# Minibinder mutations against a SpoIVB peptidase domain

The starting design is a 91-residue minibinder with no reliably modeled position on its target, a SpoIVB peptidase S55 domain-containing protein from Eubacteriales. All complexes here are computer models, and all binding outcomes are predictions drawn from them.

Target sequence: MFGTANPRFLSRVKNPAIPIGYRQDVKKGRACIRSSVSGELKDYEIEIQKIDHSSNRHNKDMVIRVTDPELLSLTGGIVQGMSGSPIIQNGKLIGAVTHVFIQDSTRGYGILVENMLGH

Starting binder: SLREKIIKLLEKAVEKARREPERYPEEERKTLESVLEKVKRGEEPTVIIMPLFEGYGEYPITVEEGGEYVIAFVSEKGELLNAFRAYREAQ

Structure prediction before any mutation:
């Protein structure tokens, strides 16, 4: 429901802006995703398991795993409605969720913020 | 051009809102139409192309506005999946 066929583009951009993290500060380990999948905007704990800093143009820069118990209970992991959810580490935007693993919905891919912004 | 891509995104969203008035209040449709008109005129904001355009159906489109970025993820079918704002901290 959310994100599909919904013309509320402007209402979603009224949320507070997220400070962008520096490339050198992105680390494996604890992070969160910010999602309204529950009906309200919340941060859910994840683990960044792998980071590929290559300069090629792809949207699978990170491997992430959902660790938040509330999110696991609610959805079982990453669901399609969570595409584009910001990935936040130490209070900074470092990327966004792009894909869920077919055989393990608790894991997926993310794009690094450096590949989300122009030039 | 990036303006053309953003315009196509906005046009698809406006068309959807027009087709489904019971799901999309008229006020939100009019707001979206106002943004579309501003982008068409090139007034503001500065628009930045994300490098994932030719990939899968989930790629961000980033628009810079007033020192901030608006980042939108759009499917290959033109459906808005998510959007949020971001900014660079000084130093």
């Amino acid at each position: 429901m959310f994100g599909t066929a919904n013309p509320r583009f402007l209402s979603r951009v009224k949320n507070p802006a997220i400070p962008i993290g520096y490339r050198q500060d992105v680390k494996k380990g604890r992070a969160c995703i910010r999602s309204s999948v529950s009906g309200e905007l919340k941060d859910y704990e994840i683990e960044i398991q792998k980071i590929d800093h290559s300069s090629n143009r792809h949207n699978k820069d990170m491997v992430i795993r959902v660790t938040d118990p509330e999110l696991l209970s609610l959805t079982g992991g990453i669901v399609q409605g969570m595409s584009g959810s910001p990935i936040i580490q130490n209070g900074k935007l470092i990327g966004a969720v792009t894909h869920v693993f077919i055989q393990d919905s608790t894991r997926g891919y993310g794009i690094l913020v450096e590949n989300m912004l122009g030039h | 051009s990036l303006r053309e891509k953003i315009i196509k995104l906005l046009e698809k969203a406006v068309e959807k809102a027009r087709r489904e008035p019971e799901r999309y209040p008229e006020e939100e449709r009019k707001t979206l139409e106002s943004v579309l008109e501003k982008v068409k005129r090139g007034e503001e904001p500065t628009v930045i192309i994300m490098p994932l355009f030719e990939g899968y159906g989930e790629y961000p489109i980033t628009v810079e506005e007033g020192g901030e970025y608006v980042i939108a993820f759009v499917s290959e079918k033109g459906e808005l999946l998510n959007a949020f704002r971001a900014y660079r901290e000084a130093q």

Each step mutates the incumbent, the best binder so far. Mutations arrive together, so an outcome belongs to the whole set.

## Step 1: I48T, F53P, E58R

I48 and E58 lie in the binder's first and second strands, and F53 in the loop between; none has dependable contacts yet. The variant scores above the start and becomes the incumbent. It now has a defined pose, with R58 resting against target S83 and hydrogen bonding to it. Arginine's long reach may help, while T48 and P53 make no consistent contact.

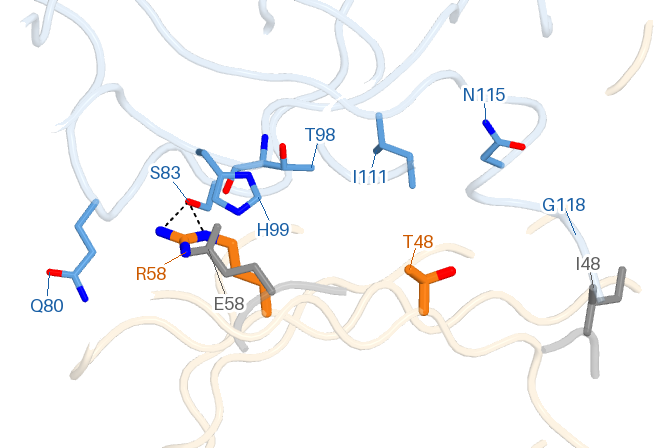
E58R and I48T with target Q80, S83, I111 and N115, showing old side chains in gray, new ones in orange and target residues in blue. Only one of the repeated predictions is pictured each time, with dashes for its possible hydrogen bonds; the text counts only contacts that most of the models share.

## Step 2: Y69N, F84Y, A86L

Binder strand residues Y69 and A86 lie against target I20, with Y69 also reaching target L117. Binder F84 meets target P86, L93 and M116. The mutations are predicted to destabilize the complex greatly, and the pose becomes uncertain. Added polarity and bulk probably suit this hydrophobic patch poorly.

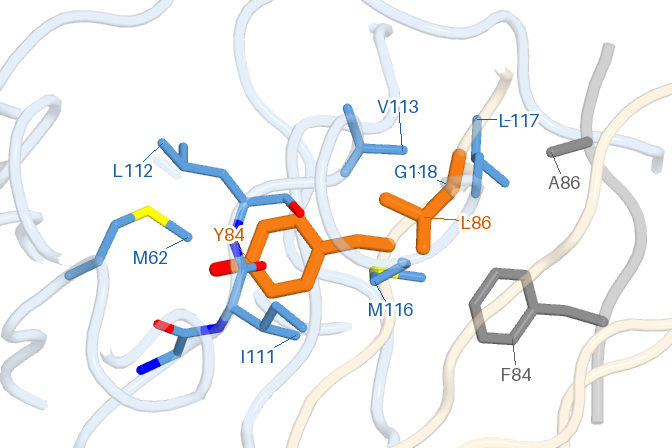
F84Y and A86L overlaid on the earlier pose, with target I111, M116 and L117.

## Step 3: E26R, Y56R, N82M

Neither E26, in the binder's second helix, nor loop residue Y56 holds a contact, while N82 in the fourth strand touches target G84. The variant scores far below the incumbent and cannot be placed reliably. Losing the polar amide at 82 may matter, as may the added positive charge.

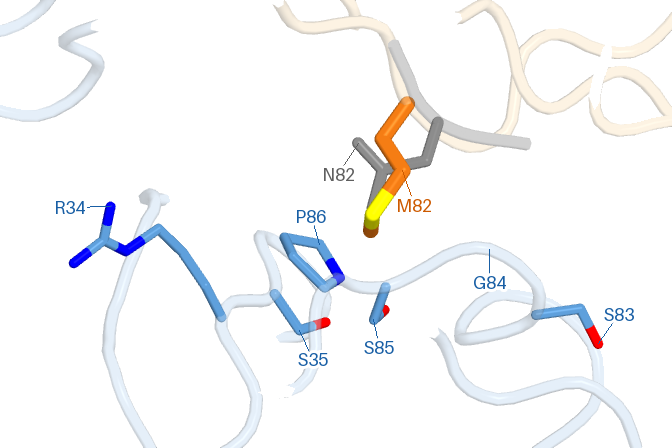
N82M overlaid on the earlier pose, with target S83, G84 and S85.

## Step 4: P25T, E28D, L81R

Binder loop residue P25 has no regular partner, helical E28 grazes target N15, and strand residue L81 brushes target G81 and S83. Predicted binding is weaker, with no dependable pose. Such light contacts explain little of the loss.

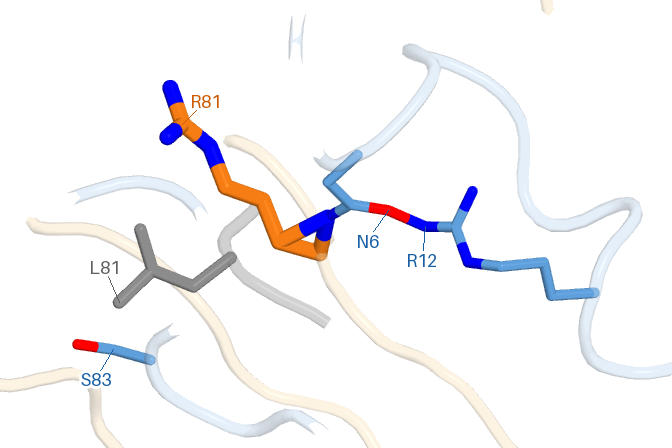
L81R with target N6, R12 and S83.

## Step 5: Y56W, Y87L, E89K

Binder Y56 has no lasting contact. In the terminal loop, Y87 covers target A17, I18 and P19, with backbone hydrogen bonds to target I18 and I20. Binder E89 touches target P19 and forms a salt bridge with target K92. This set is predicted to destabilize the complex, leaving its arrangement unclear. Lysine would plausibly repel target K92, and leucine offers less surface than tyrosine.

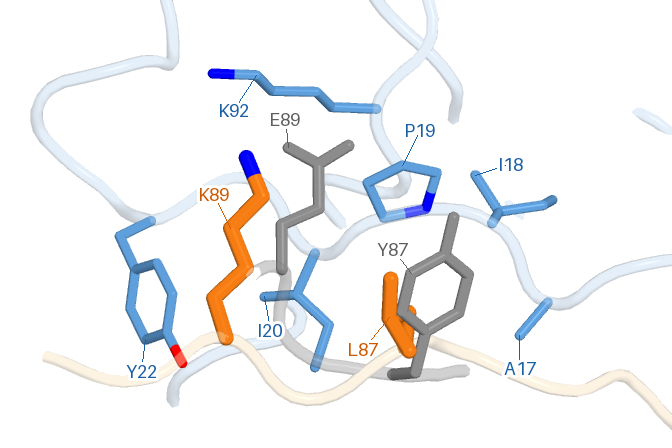
Y87L and E89K with target A17, I18, P19 and K92.

## Step 6: N82Q, F84W, Y87F

Binder N82 meets target G84, binder F84 sits against target P86, L93 and M116, and binder Y87 lies along target A17 to I20. The variant scores below the incumbent and lacks a settled pose. Although the changes are conservative, the larger side chains at 82 and 84 may fit less well.

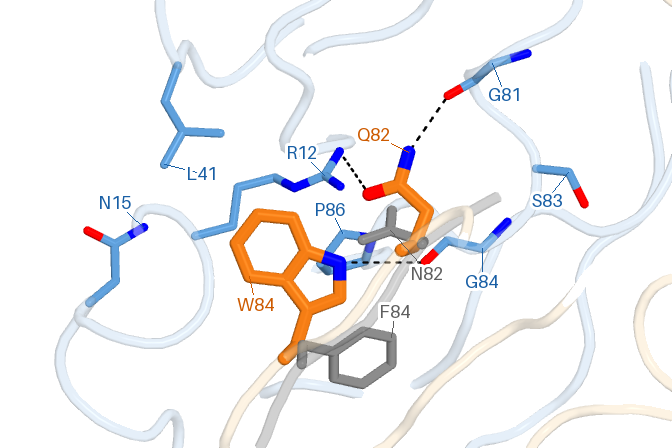
F84W and N82Q with target S83, G84 and P86.

## Step 7: G55Q, F84V, R88I

In the binder's loops, G55 has no steady partner and R88 skims target I20 and L117. Binder F84 occupies the patch at target P86, L93 and M116. The variant is predicted to bind much more weakly, and its placement is unresolved. Valine may underfill a space that suits phenylalanine better than either larger ring tried.

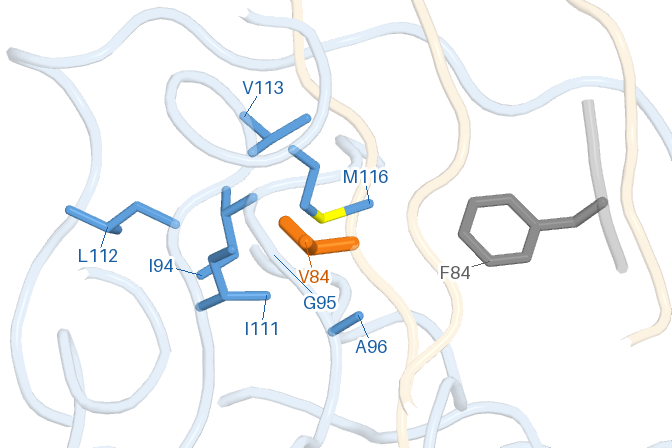
F84V overlaid on the earlier pose, with target A96, I111 and M116.

## Step 8: N82H, A86L, E89I

Binder N82, A86 and E89 contact target G84, I20 and P19 respectively, and E89 also pairs with target K92. The result scores below the incumbent, without a trustworthy pose. Isoleucine cannot form the salt bridge, and leucine may crowd target I20.

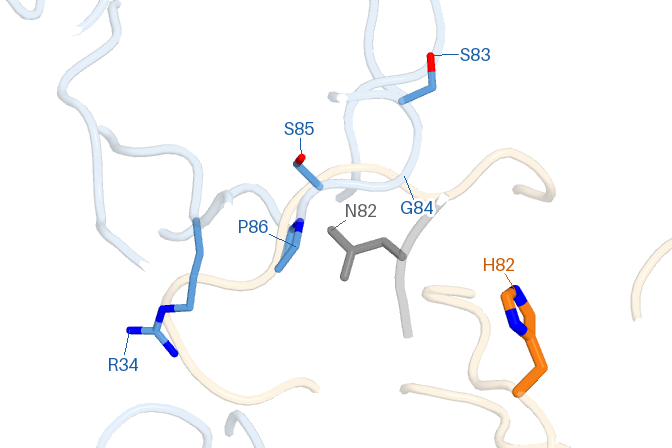
N82H overlaid on the earlier pose, with target S83, G84 and S85.

## Step 9: E26D, E27D, N82L

On the binder's second helix, E26 has no stable contact and E27 just reaches target N15. Binder N82 adjoins target G84. A large destabilization is predicted, and no clear pose emerges. Asparagine's compact, polar shape may fit beside the target glycine better than any replacement so far.

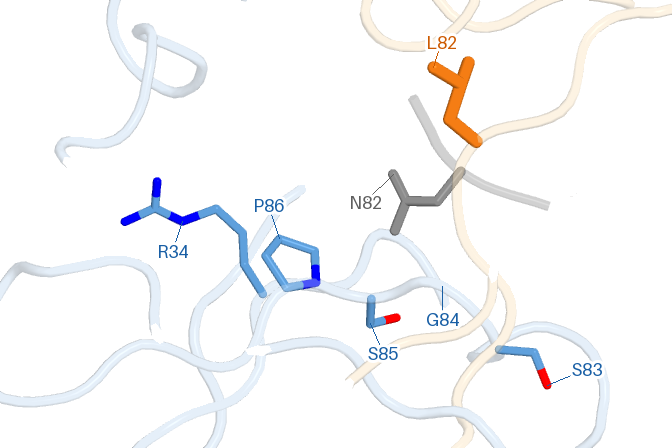
N82L overlaid on the earlier pose, with target G84, S85 and P86.

## Step 10: I71F, N82H, R85F

Along the binder's strands, I71 touches target M116 and N82 touches target G84. Binder R85 leans on target A17 and makes a backbone hydrogen bond with target I18. The variant falls far below the incumbent, its position uncertain. The new rigid rings may hinder the close approach that backbone pairing needs.

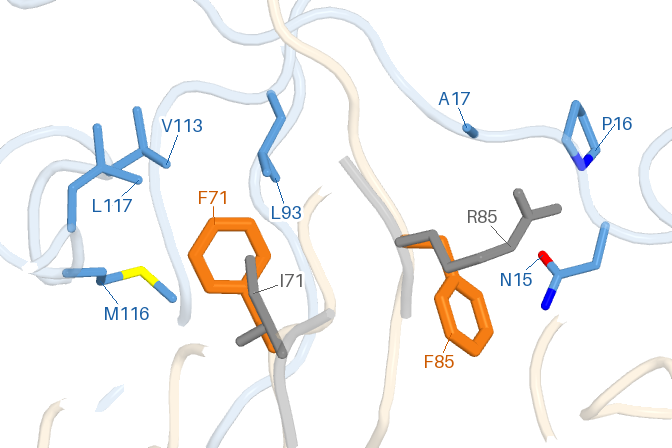
R85F and I71F with target A17, M116 and L117.

## Step 11: S34E, E54G, V70F

S34 is in the binder's second helix, E54 in a loop and V70 in the third strand, all without persistent target contacts. The variant is predicted to bind much more tightly and becomes the incumbent. The new residues make no steady contact either, but the pose shifts: binder E27 now rests on target K14 and N15, and binder T46 on target L117. The benefit seems indirect, perhaps through loop flexibility from glycine or internal packing from phenylalanine.

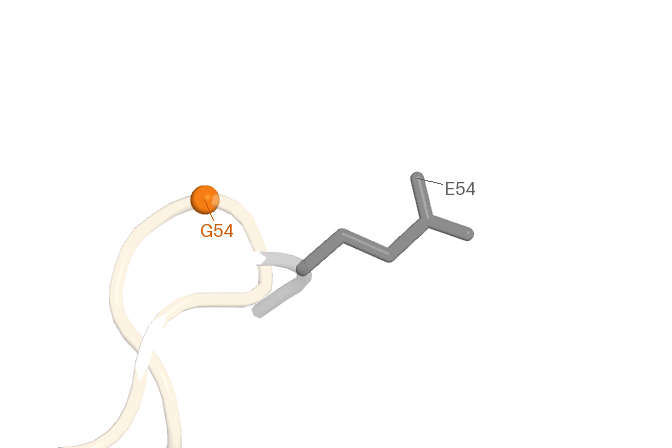
E54G with the old binder overlaid on the new pose, and no target residue near enough to draw.

## Step 12: E26R, M50Y, A86P

Binder E26 has no firm contact, loop residue M50 lies against target N59 and T98, and binder A86 meets target I20. The set is predicted to destabilize the complex severely, and the pose is no longer defined. Proline lacks a backbone NH and could distort the strand that pairs with the target.

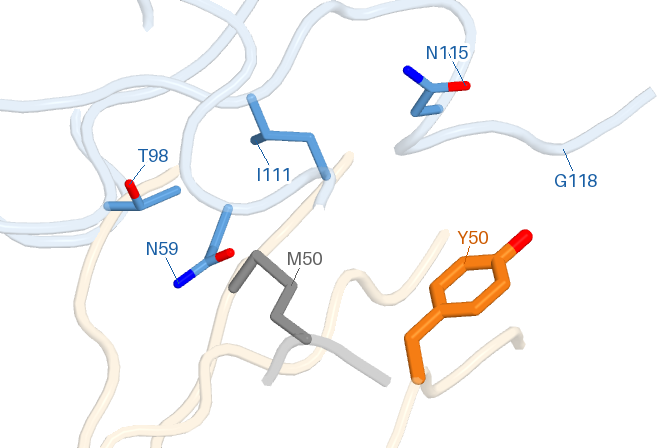
M50Y overlaid on the earlier pose, with target N59, T98 and I111.

## Step 13: P53Q, R85L, A86N

Binder P53 now touches target H99, while binder R85 and A86 lie along target A17, I18 and I20. The variant scores well below the incumbent and has no reliable placement. Every replacement tried for A86 is larger, suggesting limited room, though none is tested alone.

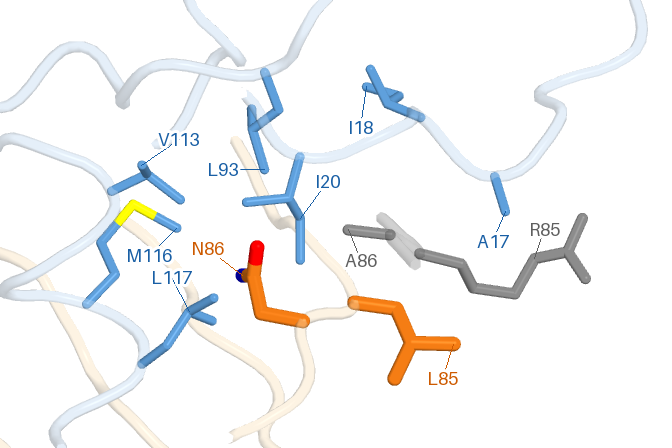
R85L and A86N overlaid on the earlier pose, with target A17, I18 and I20.

## Step 14: E27S, Y87R, E89K

Binder E27 contacts target K14 and N15, hydrogen bonding to the latter's backbone. Binder Y87 follows target A17 to I20, and binder E89 pairs with target K92. Weaker binding is predicted. S27 keeps only its packing with target N15. R87 retains the backbone bonds but loses side-chain contact with target I18, and K89 merely grazes target Y22. Removing acids near target lysines probably contributes.

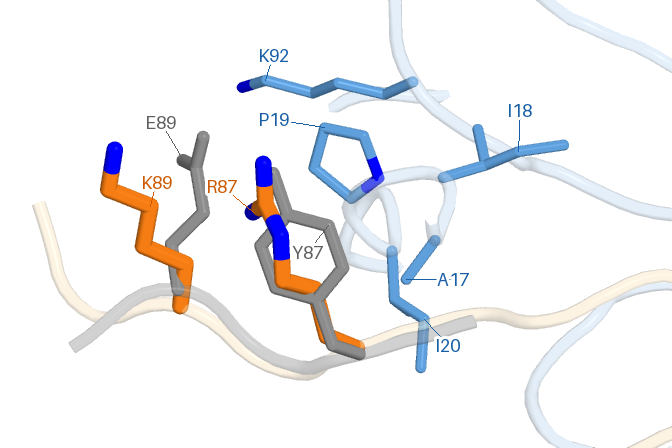
Y87R and E89K with target I18, P19 and K92.

## Step 15: M50Y, P51Q, R85W

Binder M50 touches target N59 and T98, and the backbone of binder P51 hydrogen bonds to target N59. Binder R85 meets target A17 and I18. This variant scores far below the incumbent. Y50 trades target T98 for H58 and I111, and W85 reaches target R12. However, Q51 loses the hydrogen bond, and binder E27 leaves target K14 and N15. The new contacts apparently cannot compensate.

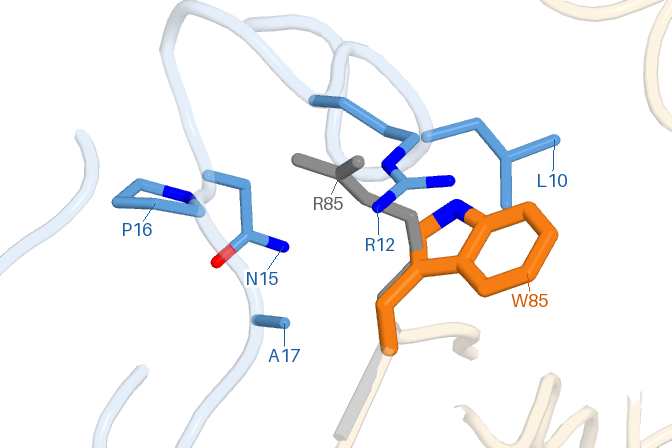
R85W with target R12, N15 and A17.

## Step 16: P25S, M50E, N82H

Binder P25 brushes target S36, binder M50 spans target N59 and T98, and binder N82 meets target G84. The mutations are predicted to destabilize the complex. H82 adds target S85, and binder R88 gains a salt bridge with target E114. Yet S25 has no steady contact, E50 loses target T98, and binder T62 loses its hydrogen bond to the target M116 backbone. Methionine's flexible, nonpolar chain may fit here better than glutamate or tyrosine.

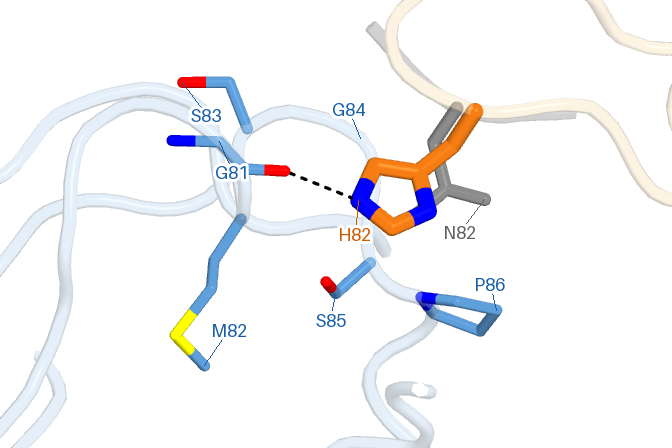
N82H with target S83, G84 and S85.

## Step 17: T46F, P53T, Y87W

Binder T46, in the first strand, rests on target L117, binder P53 on target H99, and binder Y87 on target A17, I18 and P19. The variant is predicted to bind far more weakly. The pose shifts, with F46 only skimming target H119 and W87 losing its packing on target I18. T53 gains a backbone hydrogen bond to target H99, but binder T48 loses its bond to the target N115 backbone. The bulkier rings may displace the binder.

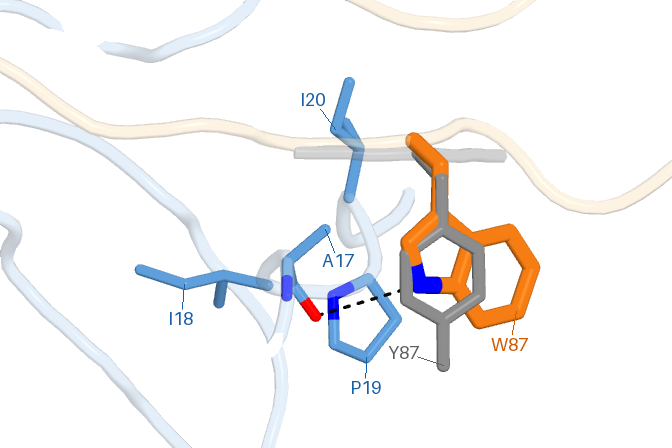
Y87W with target A17, I18, P19 and I20.

## What the target favors

The best design comes from step 11 and carries S34E, I48T, F53P, E54G, E58R and V70F. It scores far above the start, with a confidently modeled interface.

Final binder: SLREKIIKLLEKAVEKARREPERYPEEERKTLEEVLEKVKRGEEPTVTIMPLPGGYGRYPITVEEGGEYFIAFVSEKGELLNAFRAYREAQ

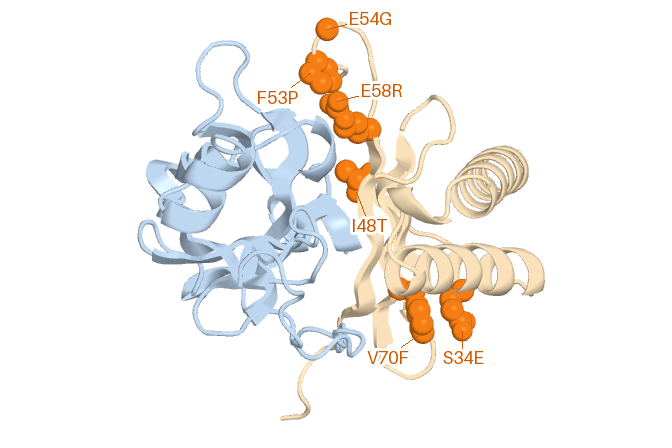
The final complex, with the target in pale blue, the binder in pale orange and side chains changed from the start as orange spheres.

The predictions favor backbone pairing of binder R85 and Y87 with target I18 and I20, with a small alanine at 86 and tyrosine at 87. Hydrophobic binder residues Y69, I71, F73 and F84 cover the surface formed by target I20, P86, L93, A96, M116 and L117.

Around this core, the models favor acidic E27 and E89 on the binder near target K14 and K92, and compact N82 against target G84. Binder R58 hydrogen bonds to target Q80, and binder threonines 48 and 62 bond to the backbone of target N115 and M116. Binder T46 meets target L117, while binder M50, P51 and P53 fit against target N59, T98 and H99.

Sets that resize binder F84, enlarge A86, replace N82 or Y87, remove the charge of E89, or put rings at 46, 50 or 85 all score lower. The predictions favor avoiding these changes, although no single mutation's effect is isolated.